Our target was a HicB family antitoxin, the antitoxin half of a bacterial toxin-antitoxin pair, from Erythrobacteraceae. The chain we used, which may be only one domain of it, reads: MPQQFYPAILYPSDQDGLFGVVVPGINVNVSASSEEAALQMAAAVLQDVIDDLASDDAGIPQPLKRADIEPNGGTIVLLPATMPGQSKRINITMDEDLIRRIDTVASNRSAFLASAARAQLAARG
Against it stood a minibinder of 86 residues, and this was the starting design: GIKRIRIRLRAYGISPDGTVYFYYEHKGISFFAAVVNLDYEKRTASVVLKFPSGYIAEVEAEIVKIDKNGNIVLEMEADVPEEDLN

The predicted pose of the binder on its target:
């Protein structure tokens, strides 16, 4: 799967001891009690946003160029993100009762199934 | 029980066209948040909070500060199960 790297800004801790991370251009913001937690969660939230945009067939913002980033006292770091593949139409056979239950709880059957598949793949490592 | 808490979020580099996606963790409290319908004239936003128990709170937030770089501070109150506050 292709990876892209999104520049992010890691801020020094504020007066409450919170470390901020922001991914400019995508509106991802994290506040956490350590730099490691802030960076790990920023990468996780970024990935979730990218996956959600892809699931809705929305455009995924490209990483900003460094020249376009104002760090404002923070440190620029790179966060990895796995880019979802282009959507392909597939045909599957599934139990009709299961389909109905999915349709009862999901507004988008394909997005529900893709999300479930991603969760199962993550659990298997 | 239910406890009412005050939440203060700092957002950096806000794009006017989109949802702001938050993760917050401090002093044993953590949540994800999605901030939508930002209105800089009314200084309001709608926020959906999701806590570790799966509890979801939908609240209205106030933009209490906007700095010259476009960074904002949001304040809101939410009624939250005590199990998510420890």
């Amino acid at each position: 799967m292709p990876q892209q790297f999104y520049p992010a800004i890691l801020y020094p801790s504020d007066q409450d001891g919170l470390f901020g991370v922001v991914v400019p251009g995508i509106n991802v913001n994290v506040s956490a009690s350590s730099e490691e937690a802030a960076l790990q969660m920023a990468a996780a939230v970024l990935q979730d946003v990218i996956d959600d945009l892809a699931s809705d067939d929305a455009g995924i913002p490209q990483p900003l160029k460094r020249a376009d980033i104002e760090p404002n006292g923070g440190t620029i770091v790179l966060l990895p993100a796995t880019m979802p593949g282009q959507s392909k139409r597939i045909n599957i056979t599934m139990d009709e009762d299961l389909i109905r239950r999915i349709d009862t709880v999901a507004s988008n059957r394909s997005a529900f199934l893709a999300s479930a598949a991603r969760a199962q793949l993550a659990a298997r490592g | 029980g239910i406890k009412r808490i005050r939440i203060r979020l700092r957002a950096y580099g806000i794009s006017p066209d989109g949802t702001v996606y938050f993760y917050y963790e401090h002093k044993g409290i953590s949540f994800f948040a999605a901030v939508v319908n930002l209105d800089y004239e009314k200084r309001t936003a709608s926020v959906v909070l999701k806590f570790p128990s799966g509890y979801i709170a939908e609240v209205e937030a106030e933009i209490v500060k906007i700095d010259k770089n476009g960074n904002i501070v949001l304040e809101m109150e939410a009624d939250v199960p005590e199990e998510d506050l420890n």

The structures and the outcomes in this talk were all computed, taken from how a model judged each interface, and nothing was measured.

Let's look at the site first. The heart of it was an exposed edge strand of the target, running from N27 to S33. The binder laid its own second strand, roughly V20 to H26, alongside, and the two paired backbone to backbone through the binder's Y21, Y23 and E25. Around that pairing, the binder's side chains found different neighborhoods. Y23 and F32 reached a greasy patch on a target helix, M41 and V45. Y24 and H26 sat over the target's L18, with D16 close to H26. E25 bonded to S33 at the far end of the strand. Y12, on a binder loop, covered the target's Y11 and V22. Each design changed one or two binder residues and was compared with the best design so far.

The first design carried two substitutions, Y12F in the loop and K27H just past the second strand. Together they were disfavored by the calculation. Y12 had packed on the target's Y11 and V22, and its backbone had bonded to N29; K27 had only grazed S33. In the new model neither side chain was placed with confidence. Phenylalanine keeps the ring and loses only the hydroxyl, so the old contacts don't really explain the drop, and the pair can't be separated. The starting design stayed as the reference.

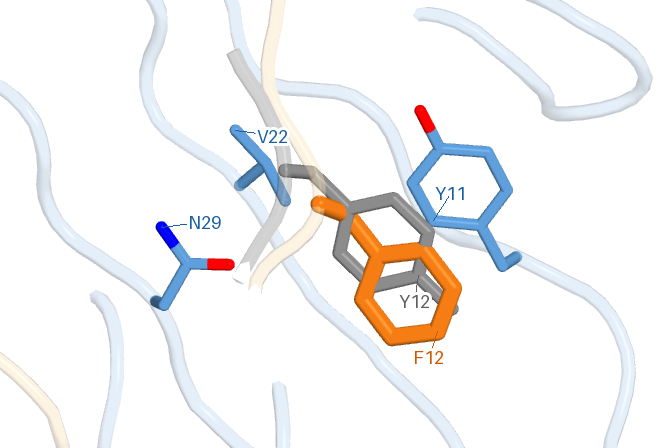
Y12F, with the target's Y11, V22 and N29; the old side chain is gray, the new one orange and the target's residues blue. Dashes in these pictures mark polar contacts in a single prediction; only those that persist from model to model count as bonds in the text.

Next came F22E, a single substitution in the middle of the second strand. Predicted affinity fell sharply. F22 had rested its ring against the target's N29, and the model could not settle the glutamate in its place. The likely reason is that a charged chain with no ring gives up that flat packing. The starting design was kept.

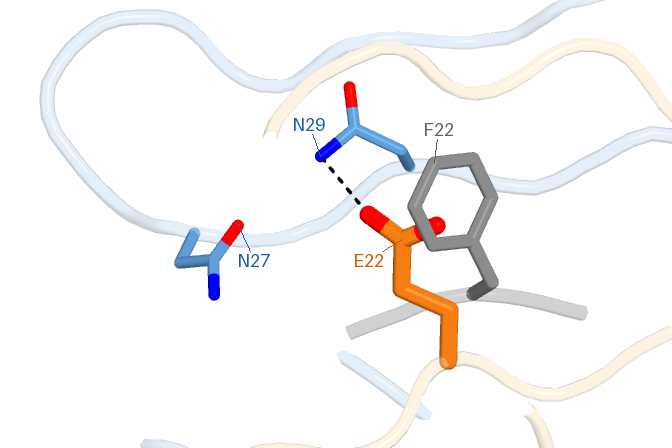
F22E, with the target's N27 and N29.

The following design combined G18V, in the loop leading into the second strand, with H26L, at that strand's end. It was predicted to bind more weakly. G18 had come only lightly against the target's N27, while H26 had packed on D16 and L18. Neither replacement was confidently placed. Leucine can still be greasy next to L18, but it offers nothing polar to D16, which may be part of the cost. G18V could have contributed too. The best design so far did not change.

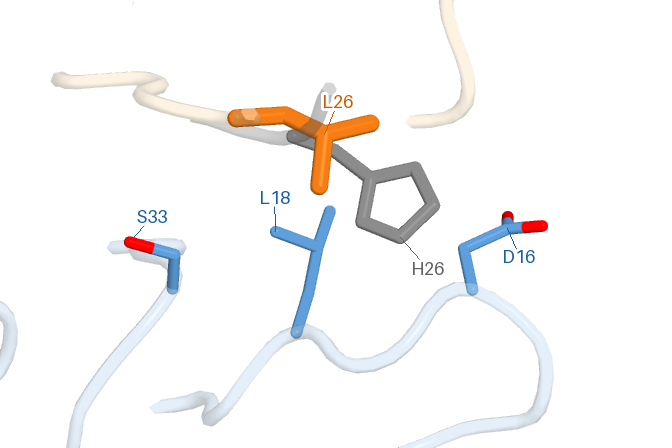
H26L, with the target's D16, L18 and S33.

E25K followed, alone, near the end of the second strand. The calculation put it far below the best design so far. E25 had been the busiest residue in the interface: its backbone paired with the target's S31, and its side chain packed on A32 and bonded to both the side chain and the backbone of S33. With lysine, the model held none of this confidently. Swapping a negative charge for a positive one probably doesn't suit the place where glutamate met S33. We stayed with the starting design.

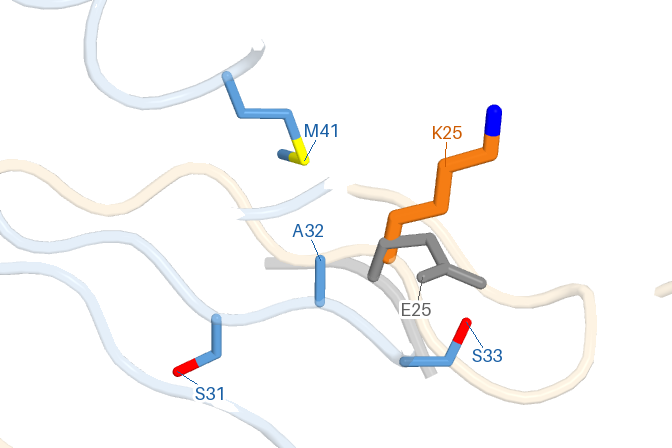
E25K, with the target's S31, A32, S33 and M41.

Position 25 changed again in the next design, E25F, this time alongside Y12T in the loop. The pair was predicted to be very harmful. Y12 gave up an aromatic ring that had covered the target's Y11 and V22, and E25 gave up the group that had bonded to S33. Phenylalanine can pack but cannot hydrogen bond through its side chain, and threonine is much smaller than tyrosine, so both changes plausibly hurt. How much each did is unknown. The reference held.

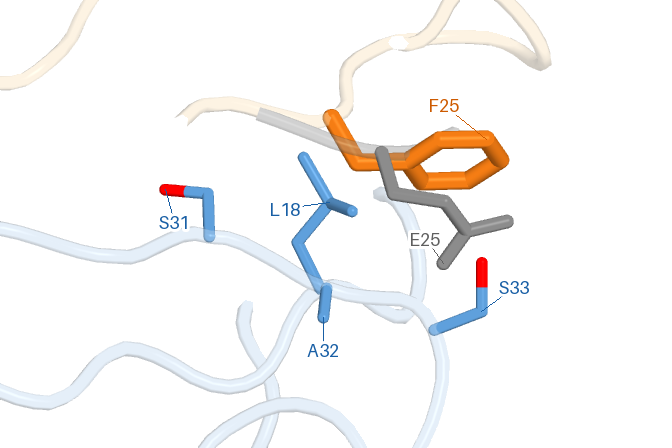
E25F laid onto the earlier design's pose, with the target's L18, S31, A32 and S33.

Then came G13A, in the loop after the first strand, together with F22A in the second. Predicted affinity fell, though less steeply than with glutamate at 22. G13 had barely met the target's N27, whereas F22 had packed on N29. Alanine is too small to replace a ring, which is a reasonable guess at the loss, but G13A came along and can't be ruled out. The starting design remained in place.

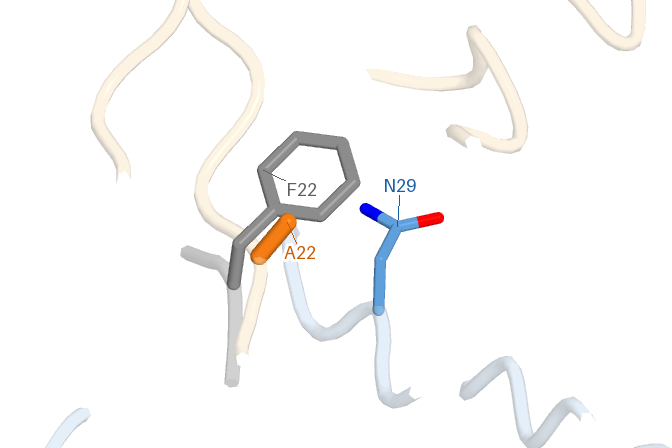
F22A, with the target's N29.

The next design changed two neighbors on the central strand, Y23R and E25T. It was strongly disfavored by the calculation. Y23 had paired through its backbone with the target's N29 and S31 while its side chain lay on V30 and M41; E25 had held S31, A32 and S33. Both sets of contacts lost their confident placement. An arginine brings charge to a nonpolar patch, and that may be much of the trouble, but with two important residues altered at once the blame has to be shared. Nothing was carried forward.

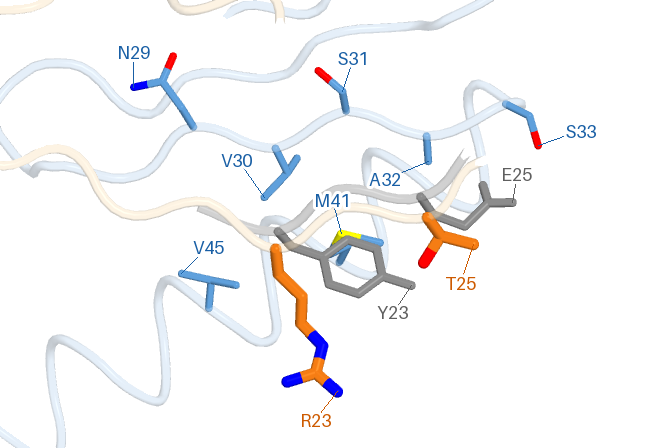
Y23R and E25T, with the target's N29, V30, S31, A32, S33, M41 and V45.

I14T, in the loop, was then paired with H26F at the end of the second strand. The result was predicted to be harmful. I14 had only brushed the target's N27 and N29. H26 had packed on D16 and L18, and here it became a ring without polar atoms. As with leucine earlier, a purely greasy side chain beside an acidic residue is a plausible weakness, though I14T may have played its part. The best design so far was still the one we began with.

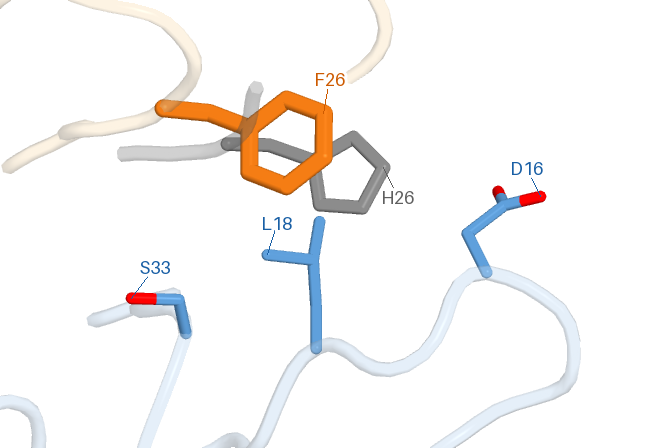
H26F, with the target's D16, L18 and S33.

F22Y came next, by itself, at a position we had already seen as glutamate and as alanine. This one was favored by the calculation. The tyrosine still packed on the target's N29, and it now also packed on S31 and formed a hydrogen bond with it. That fits simple chemistry: the ring stayed, and the added hydroxyl found a polar partner on the target's strand. F22Y was carried forward, so from here the best design so far had Y22.

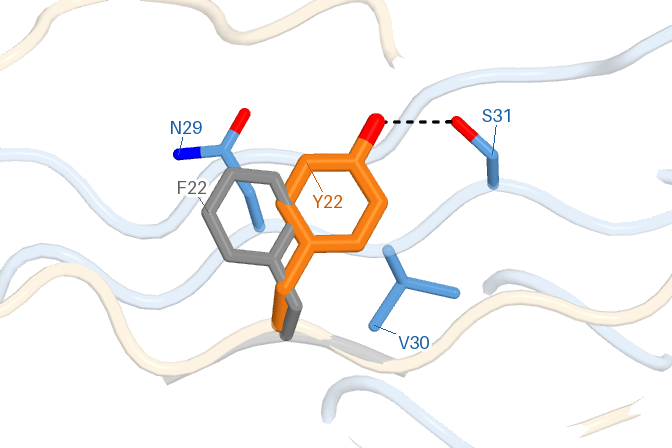
F22Y, with the target's N29, V30 and S31.

On that new background, R10Y changed a residue on the binder's first strand. Predicted affinity dropped a long way. This is striking, because R10 had made only light contact with the target's D14, N29 and S31. The tyrosine was not placed with confidence. One inference is that the positive charge near D14 mattered more than the sparse contacts suggested. R10 was retained.

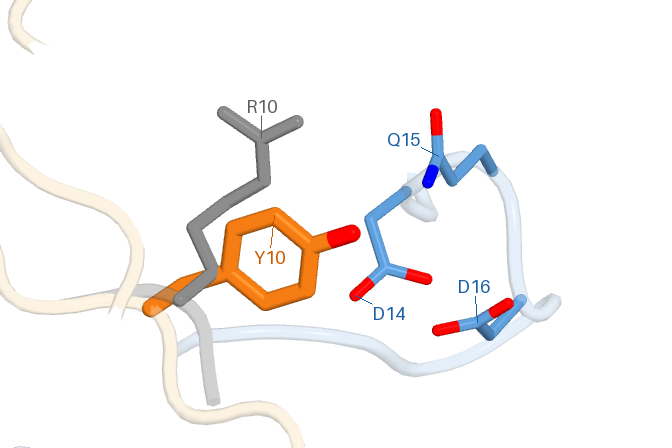
R10Y, with the target's D14, Q15 and D16.

Y23R then returned without a partner, now beside Y22. It was predicted to bind much more weakly. The tyrosine's packing on the target's V30 and M41 was gone from the confident model, along with its backbone pairing to N29 and S31. With E25 intact this time, the loss belonged to position 23 itself, and a charged side chain against nonpolar neighbors is the likely reason. The best design so far kept its tyrosine.

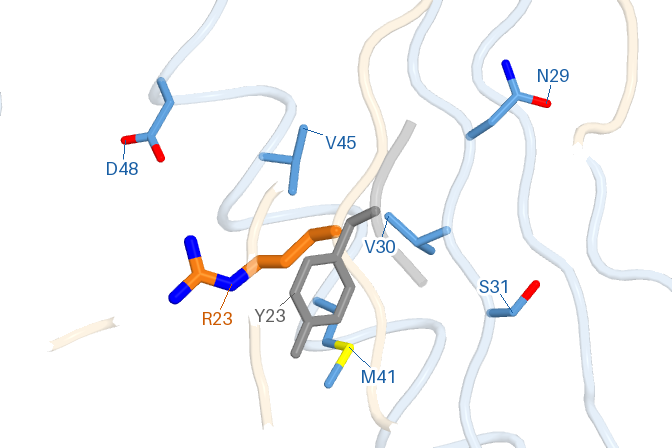
Y23R, with the target's N29, V30, S31, M41, V45 and D48.

The next design joined F32V, on the third strand, with P52K, in a distant loop. The calculation disfavored it heavily. F32 had packed on the target's M41 and V45, while P52 had no steady contact with the target at all. Valine is still greasy but much smaller, so it probably covered less of that helix patch. The contacts point toward F32V, yet P52K was never tested apart from it. Both were dropped.

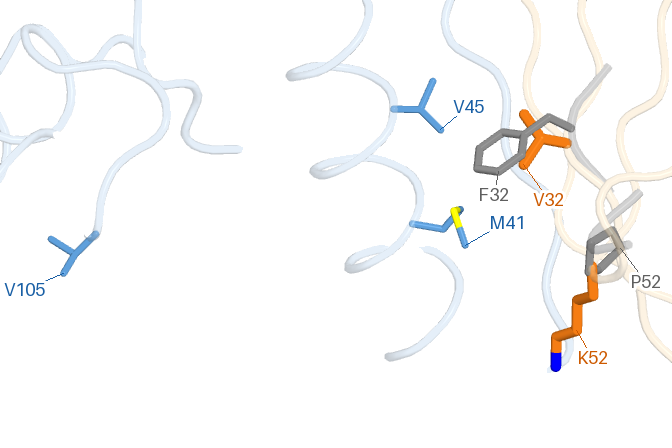
F32V and P52K, with the target's M41, V45 and V105.

G18E followed, alone, in the loop before the second strand. It was predicted to be very harmful, and the contacts make that a puzzle. The glutamate gained a hydrogen bond to the target's N27, and the binder's R10 now packed on D14. Against that, Y22 lost its packing on S31. That one loss hardly seems enough to account for so large a fall. Perhaps the larger, charged side chain strained a loop that suited glycine, but the model doesn't show it. G18 stayed.

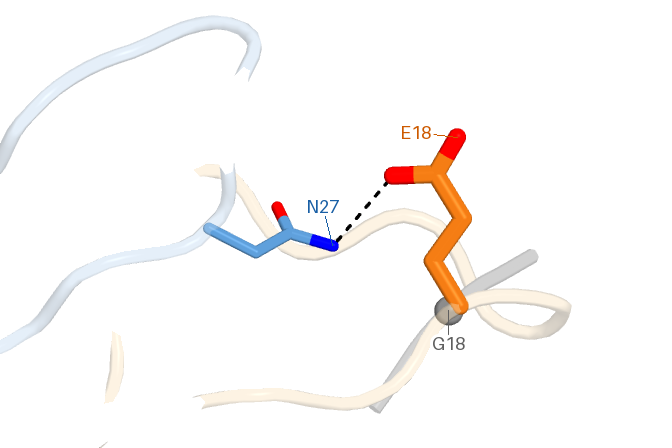
G18E, with the target's N27.

After that came A11V, on the first strand, with I14E in the loop. Together they were predicted to bind more tightly. Neither new side chain did much directly: V11 touched the target's N29 as lightly as alanine had, and E14 only brushed N27. The gains appeared nearby, where the binder's S15 formed a hydrogen bond with N27 and Y21 packed on V28. The glutamate may simply suit this polar stretch better than isoleucine did, but the contacts don't tell us which substitution helped. Both were carried forward.

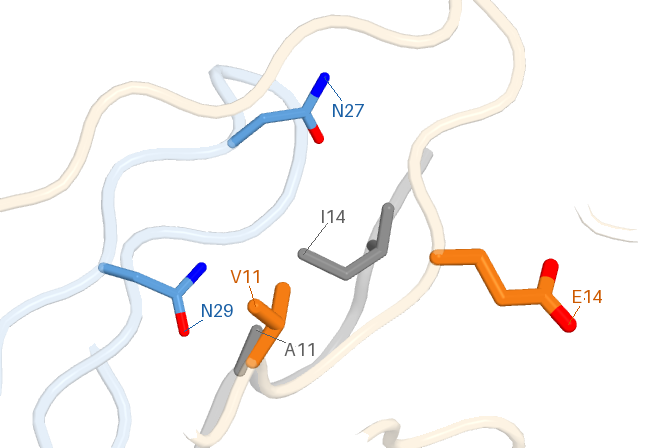
I14E and A11V, with the target's N27 and N29.

E25R was then tried on this updated design. Predicted affinity collapsed again. E25 was now pairing through its backbone with both S31 and S33 of the target, while its side chain packed on A32 and bonded to S33. Arginine is long and can hydrogen bond, so length and polarity alone were evidently not enough; as with lysine, the reversed charge is the simplest suspect. The glutamate stayed.

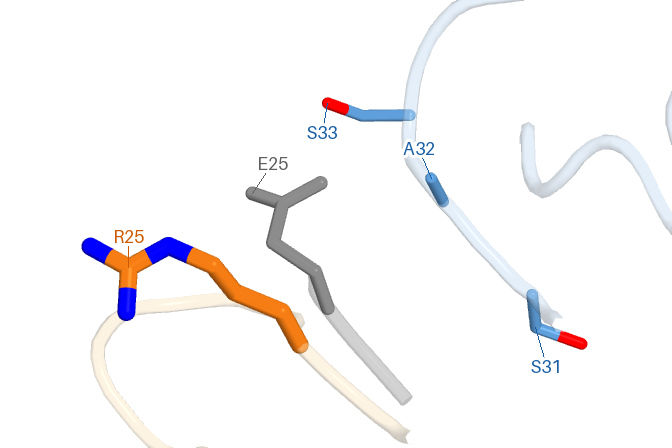
E25R, with the target's S31, A32 and S33.

The last design was Y23R once more, on the newest background. It was again strongly disfavored by the calculation. The tyrosine had kept its place on the target's V30 and M41, and arginine once more found no confident position there. The other changes around it had not made this nonpolar spot any more welcoming to charge.

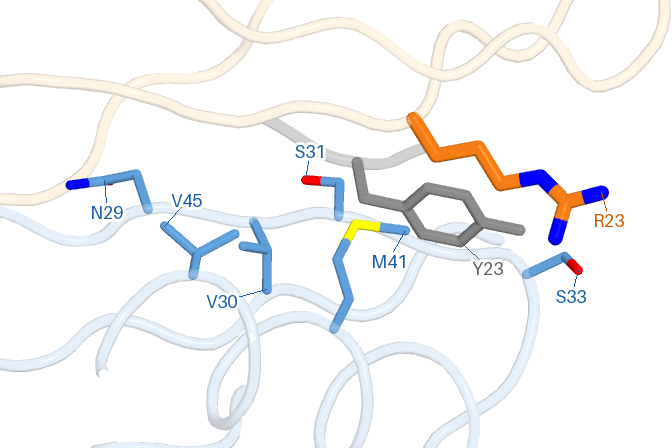
Y23R, with the target's N29, V30, S31, S33, M41 and V45.

So the best design overall was the one carrying F22Y, A11V and I14E, and the calculation favored it by a wide margin over the start: GIKRIRIRLRVYGESPDGTVYYYYEHKGISFFAAVVNLDYEKRTASVVLKFPSGYIAEVEAEIVKIDKNGNIVLEMEADVPEEDLN

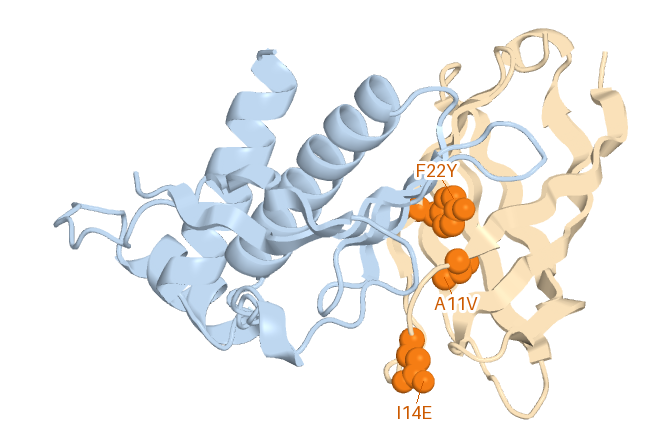
The whole final complex, with the target in pale blue, the binder in pale orange, and the side chains that differ from the start as orange spheres.

What does this target want from a binder? The predictions favor a strand laid along the target's N27 to S33, with the right side chain at each step. At position 22 they favor an aromatic ring with a hydroxyl, which can pack on N29 and bond to S31; glutamate did badly there, and alanine did too, though in company. At 23 they favor tyrosine over V30 and M41, and arginine failed on every background. At 25 they favor glutamate, bonded to S33. Lysine and arginine each failed alone, and phenylalanine and threonine failed in pairs.

Around that core the advice is softer. Keep a positive charge at position 10, where the final model shows a salt bridge to D14. Keep glycine at 18, even when a replacement promises a new bond. Histidine at 26, tyrosine at 12 and a large aromatic at 32 all look worth keeping, but their replacements were only tried in combination. Valine at 11 and glutamate at 14 were predicted to be helpful as a pair, and neither has been credited alone. Above all, the predictions warn against putting positive charge on the middle of the strand, and against trusting a single gained contact to mean a better binder.